Designing a minibinder against a fumarate reductase/succinate dehydrogenase-like domain

The target is the fumarate reductase/succinate dehydrogenase flavoprotein-like C-terminal domain-containing protein from Thermodesulfobacteriota.

Target sequence: MNLKQVKAEKHRIYAPVKRSQGVEWKELECGIAKVMQDYCGDTKTEELMKIGLQYLAEIKTGEADTLYARNPHELMRALEALDILTCAEMVIHACRARKAGNRWLFFERLDYPEDDPPAWRKWITVKQIGDRVVTGDLALDFYGSLPDNYAAHNK

Starting binder: HRRRPAVVAARGGGVVMRVWREGPEFHLHMAAAPGFSSRRSRRRPSFWDLLRAAARFLRYEELARLS

Every structure and binding outcome here is predicted by computation, not measured.

Round 1. Problem: The binder's loop residue Arg40 has no steady target contact. What is the call on lysine in its place: keep, cut or indifferent? Solution: Indifferent; predicted binding is flat. Lys40 also finds no partner, and the charge is unchanged. The starting design remains the current lead.

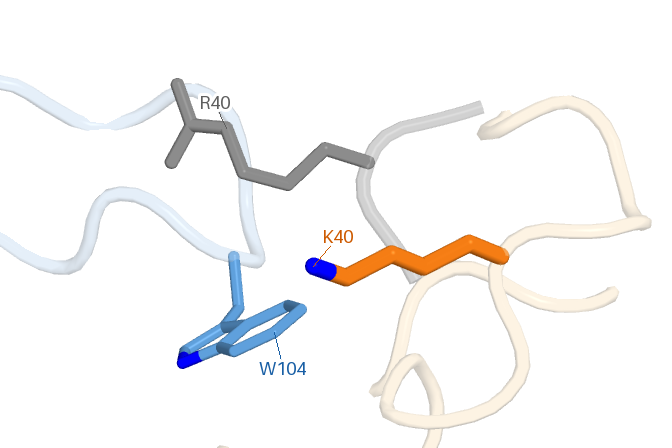
Lysine in place of Arg40 near target Trp104, with the old side chain gray, the new one orange and the target blue. Throughout, dashed lines are the polar contacts of just the one model drawn; some don't hold up in repeat predictions, and the text doesn't count them.

Round 2. Problem: Ser38, in the same binder loop, also lacks a steady contact. Does aspartate in its place make a better binder? Solution: No, it is predicted to be no different, and the lead stands. Asp38 stays clear of the target, so its charge probably matters little.

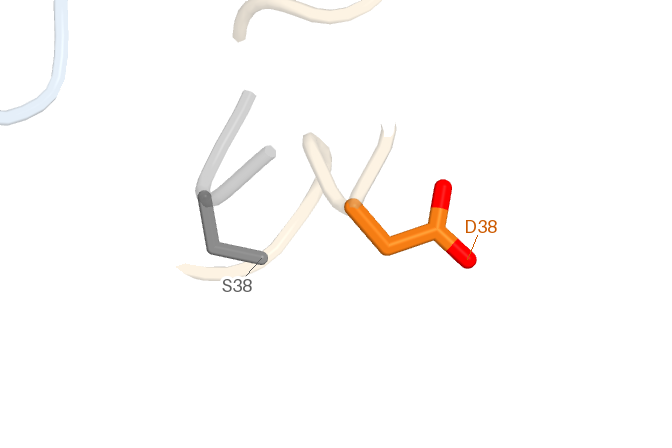
Aspartate in place of Ser38, with no target residue close enough to draw.

Round 3. Problem: Phe47, on the binder's helix, packs against target Val91. Is weaker binding predicted with leucine in its place? Solution: No; better binding is predicted, and this becomes the current lead. Leu47 keeps Val91 and adds target Met36. A smaller, branched side chain may fit this hydrophobic patch better than a flat ring.

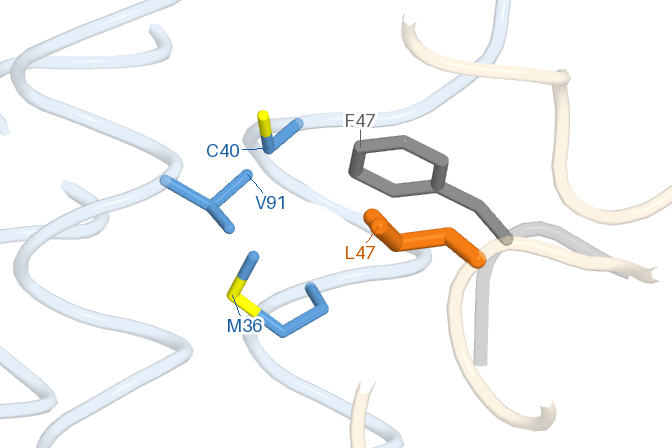
Leucine in place of Phe47, with target Met36, Cys40 and Val91.

Round 4. Problem: The binder takes threonine in place of Val16, valine in place of Ala32 and arginine in place of Glu62. On the target, Val16 grazes Trp123, Ala32 touches Leu105, and Glu62 pairs with Arg12 and touches Ile13 while lying near Glu9's like charge. Would these make the binder better? Solution: Probably not; predicted binding looks unchanged, and the lead stays. Thr16 packs against Trp123, Val32 adds target Arg98 and Phe107, and Arg62 forms salt bridges with target Glu9 and Asp83. This mixed-charge patch may accept either sign.

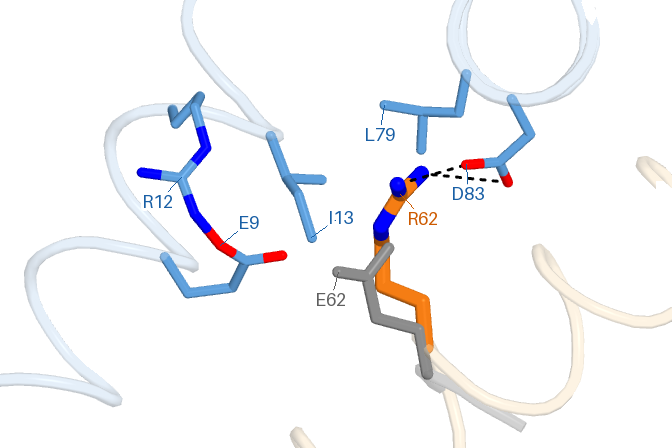
Arginine in place of Glu62, with target Glu9, Arg12, Ile13 and Asp83.

Round 5. Problem: Met17, on the binder's second strand, only brushes target Val91 and Trp123. Would alanine in its place help or hurt? Solution: Hurt, by prediction, so it is dropped. Ala17 grazes only Trp123. Such light contacts hardly explain the result; methionine may support the binder's own packing.

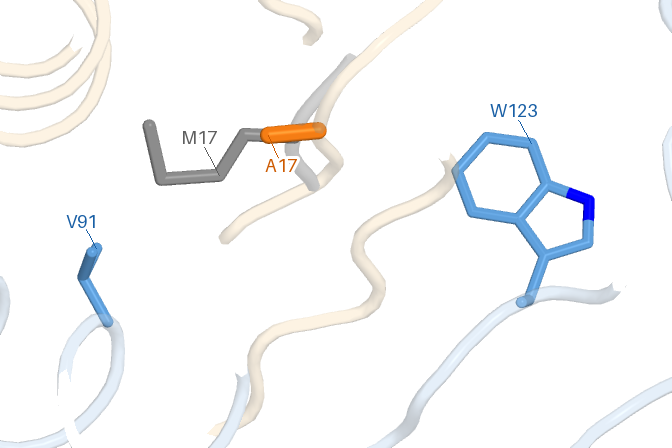
Alanine in place of Met17, with target Val91 and Trp123.

Round 6. Problem: The binder's helix takes phenylalanine in place of Trp48, arginine in place of Ala55 and aspartate in place of Arg56. On the target, Trp48 covers Glu29, Ile32, Ala33 and Ile84, Ala55 sits against Glu80, Asp83 and Ile84, and Arg56 grazes Glu80. Keep, cut or indifferent? Solution: Cut; predicted binding worsens. The pose shifts, Phe48 retains only Ala33, and Asp56 has no steady contact. Arg55 pairs with Glu29 but approaches positively charged target Arg77. Lost packing is a likely cause, though no substitution is isolated.

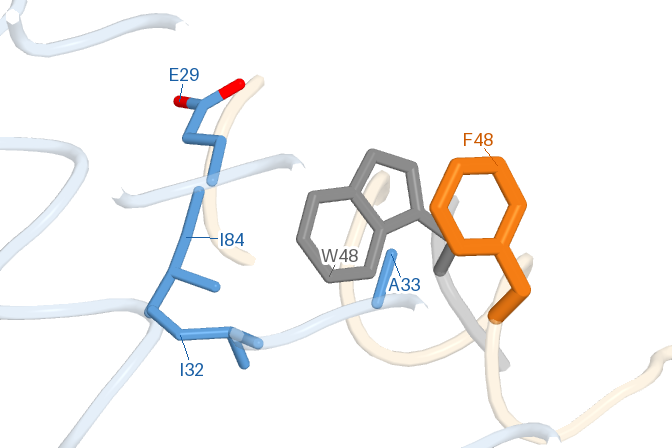
Phenylalanine in place of Trp48, with target Glu29, Ile32, Ala33 and Ile84.

Round 7. Problem: The binder takes histidine in place of the broadly packed Trp48, valine in place of Arg56 and valine in place of Leu63. The latter two old residues graze target Glu80 and Met76, respectively. Does this make a better binder? Solution: No, a worse one is predicted, and the lead holds. Val56 packs against Glu80, Val63 loses touch, and His48 keeps only target Ala33. A single ring again seems too small to replace tryptophan, although the other substitutions may contribute.

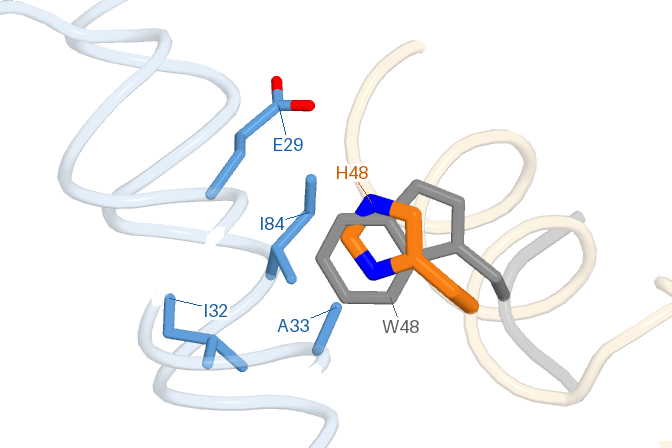
Histidine in place of Trp48, with target Glu29, Ile32, Ala33 and Ile84.

Round 8. Problem: The binder's Leu47 rests on target Met36 and Val91. Is weaker binding expected with lysine in its place? Solution: Yes, weaker binding is predicted, so leucine stays. Lys47 gives up both contacts for a salt bridge with target Asp42, which apparently cannot repay the lost hydrophobic packing.

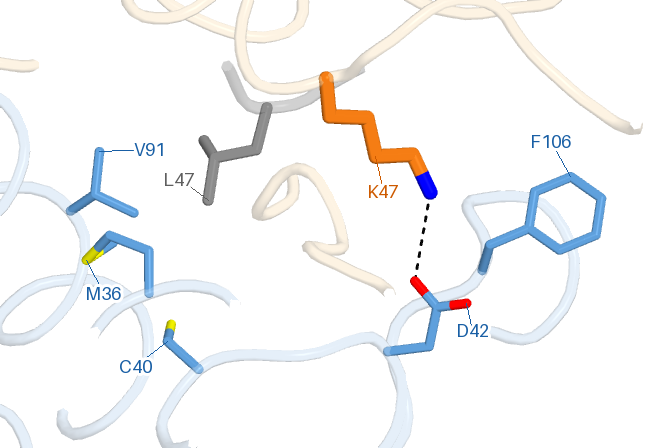
Lysine in place of Leu47, with target Met36, Asp42 and Val91.

Round 9. Problem: Gly13, in a binder loop, just reaches target Asn149. Would serine in its place make the binder better? Solution: Probably not; the prediction looks unchanged, as does the lead. Ser13 merely brushes target Leu105, suggesting a peripheral position.

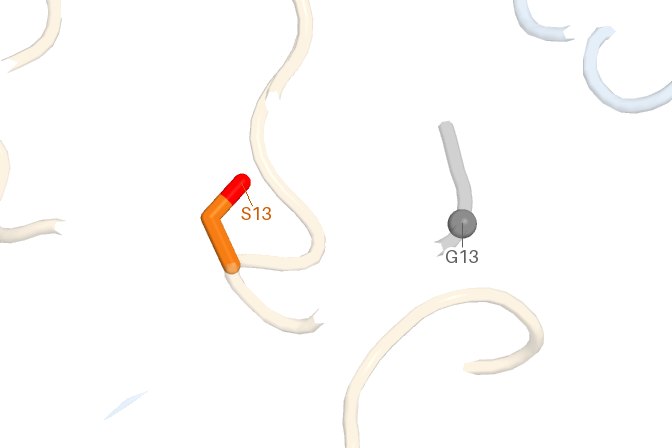
Serine in place of Gly13, with no target residue close enough to draw.

Round 10. Problem: The binder takes threonine in place of Val15, methionine in place of Phe36 and glycine in place of Ala55. On the target, Val15 touches Trp123, Phe36 touches Met36 and Gln37 and hydrogen-bonds through its backbone to Asp42, and Ala55 meets Glu80, Asp83 and Ile84. Help or hurt? Solution: Neither, really, in the prediction, and the lead stays. The pose shifts, Thr15 grazes target Leu105, Gly55 loosens its contacts and the binder's Met36 makes no steady ones. New packing by binder Val16 and Arg18 on Trp123 may compensate.

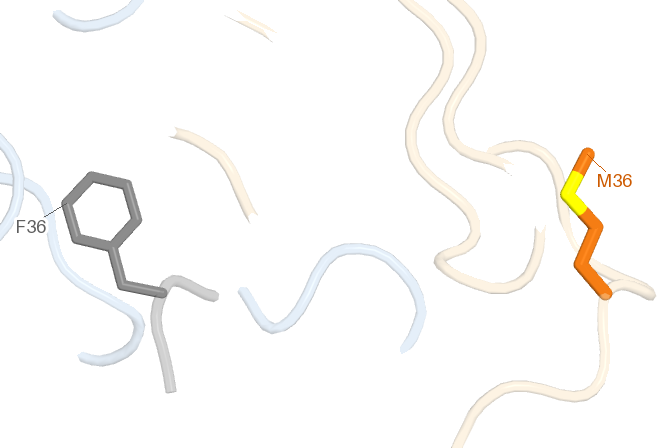
Methionine in place of Phe36, with no target residue close enough to draw.

Round 11. Problem: The binder takes glutamine in place of Glu25, lysine in place of Leu28 and tryptophan in place of Leu47. On the target, Glu25 touches Lys127 and Ile129, Leu28 packs against Met90 and Val126 and pairs backbones with Val126, and Leu47 meets Met36 and Val91. Keep, cut or indifferent? Solution: Cut; predicted binding worsens sharply. The pose shifts, Gln25 only grazes target Gln5, and Lys28 pairs with target Gln128 instead. Trp47 adds target Cys40 and hydrogen bonds, but the displaced strand pairing probably outweighs them. Which substitution displaces it is unresolved.

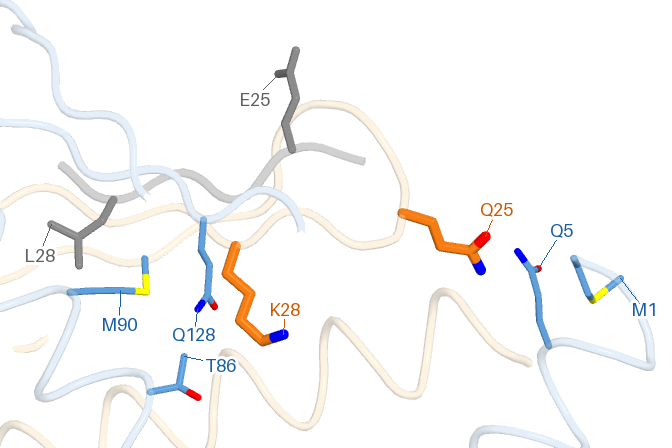
Lysine in place of Leu28 and glutamine in place of Glu25, with target Gln5, Thr86, Met90 and Gln128.

Round 12. Problem: The binder takes aspartate in place of Arg52, isoleucine in place of Ala55 and leucine in place of Arg56. On the target, Arg52 forms a salt bridge with Glu29 near Arg77, Ala55 meets Glu80, Asp83 and Ile84, and Arg56 grazes Glu80. Does this make a better binder? Solution: No, a worse one is expected, and it is discarded. Ile55 adds target Cys87, Leu56 loses contact, and Asp52 faces Glu29's like charge. Turning attraction into repulsion is a plausible cause.

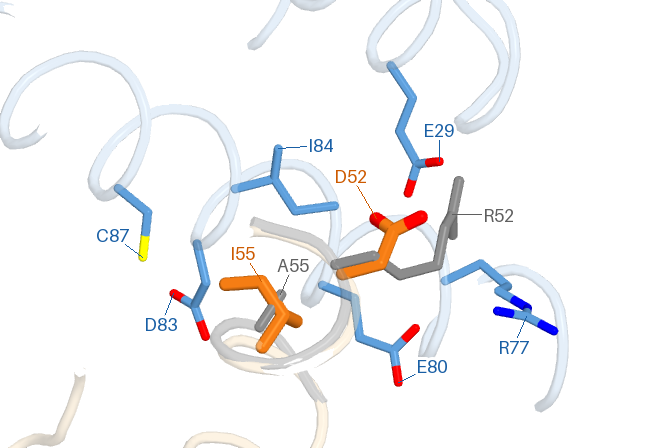
Isoleucine in place of Ala55 and aspartate in place of Arg52, with target Glu29, Arg77, Glu80, Asp83, Ile84 and Cys87.

Round 13. Problem: The binder's loop residue Ser37 lightly touches target Asp42. Is weaker binding predicted with alanine in its place? Solution: No, comparable binding is expected, and the lead stands. Ala37 has no steady contact, so the hydroxyl seems dispensable.

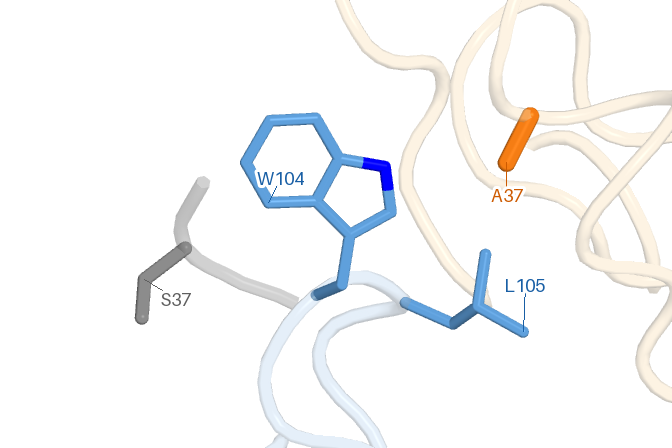
Alanine in place of Ser37, with target Trp104 and Leu105.

Round 14. Problem: The binder takes aspartate in place of His27, tryptophan in place of Met30 and histidine in place of Phe36. On the target, His27 touches Lys127, and Phe36 contacts Met36, Gln37 and Asp42. Met30 packs against target Val91 and Ala94, its backbone bonding to Arg98 and Ile124. Would these make the binder better? Solution: Probably not; predicted binding looks far worse, so they are dropped. The pose shifts, Asp27 keeps Lys127, and His36 moves to target Tyr150. Trp30 loses both backbone bonds and only skims the surface, suggesting that it is too bulky, though it is not tested alone.

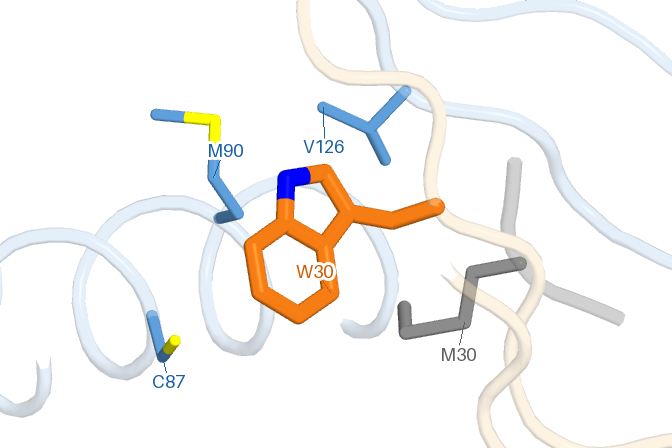
Tryptophan in place of Met30, with target Cys87, Met90 and Val126.

Round 15. Problem: The binder takes glutamate in place of Ala31, valine in place of Ala32 and aspartate in place of Phe36. On the target, Ala31 touches Trp123 and bonds through its backbone to Arg98, Ala32 touches Leu105, and Phe36 contacts Met36, Gln37 and Asp42. Help or hurt? Solution: Help, by prediction, and this becomes the current lead. Glu31 keeps Trp123 but not the backbone bond, Val32 adds Arg98 and target Phe107, and Asp36 has no steady contact. Broader packing may help, but Val32 makes the same contacts in round 4 without a net gain, so the credit stays with the group.

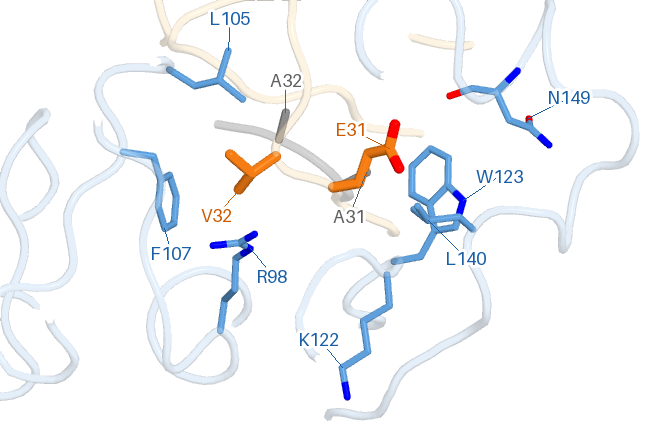
Glutamate in place of Ala31 and valine in place of Ala32, with target Arg98, Leu105, Phe107 and Trp123.

Round 16. Problem: The binder takes valine in place of Leu28, threonine in place of Gly35 and leucine in place of Arg59. On the target, Leu28 meets Met90 and Val126, Gly35 has no steady partner, and Arg59 packs against Met76, Leu79 and Glu80, pairing with Asp83 but lying near Arg12. Keep, cut or indifferent? Solution: Keep; predicted binding improves, giving a new lead. Val28 retains Met90 and the backbone pairing with Val126, while Thr35 stays free. Leu59 preserves the packing and bonds to Asp83 through its backbone, and binder Glu31 now forms a salt bridge with target Arg98. That bridge and relief from repulsion by Arg12 may both contribute.

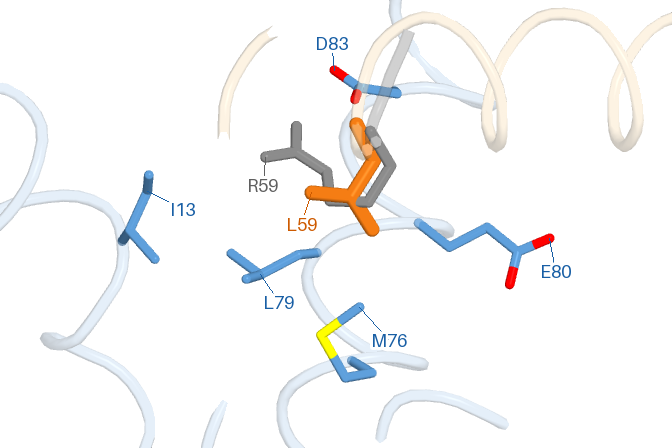
Leucine in place of Arg59, with target Met76, Leu79, Glu80 and Asp83.

The best design combines rounds 3, 15 and 16. It has a confidently modelled interface and is predicted to bind far better than the start.

Final binder: HRRRPAVVAARGGGVVMRVWREGPEFHVHMEVAPTDSSRRSRRRPSLWDLLRAAARFLLYEELARLS

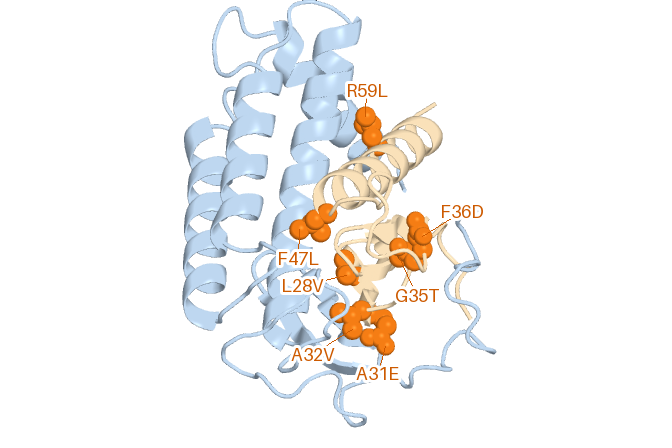
The final complex, with the target pale blue, the binder pale orange and the side chains that differ from the start as orange spheres.

The predictions favor a binder whose third strand pairs its backbone at positions 26, 28 and 30 with target Gln128, Val126 and Ile124. Nonpolar side chains there, Phe26, Val28 and Met30, cover target Met90, Ala94 and Cys95, with binder Met17 nearby on target Val91. At the strand's end, the best design sets an acid at 31 and a small hydrophobe at 32 against target Arg98.

On the binder's helix, the predictions favor a medium hydrophobe at 47 against target Val91 and tryptophan at 48 across target Glu29, Ile32, Ala33 and Ile84. The best design also keeps Arg52 and a small Ala55, and places leucine at 59 against target Met76 and Leu79. Binder loop positions 13, 37, 38 and 40 tolerate the changes tried.

The predictions disfavor alanine at binder position 17 and lysine at 47. On the less certain evidence of combined substitutions, they also argue against lysine at 28, tryptophan at 30, a smaller ring at 48 and an acid at 52.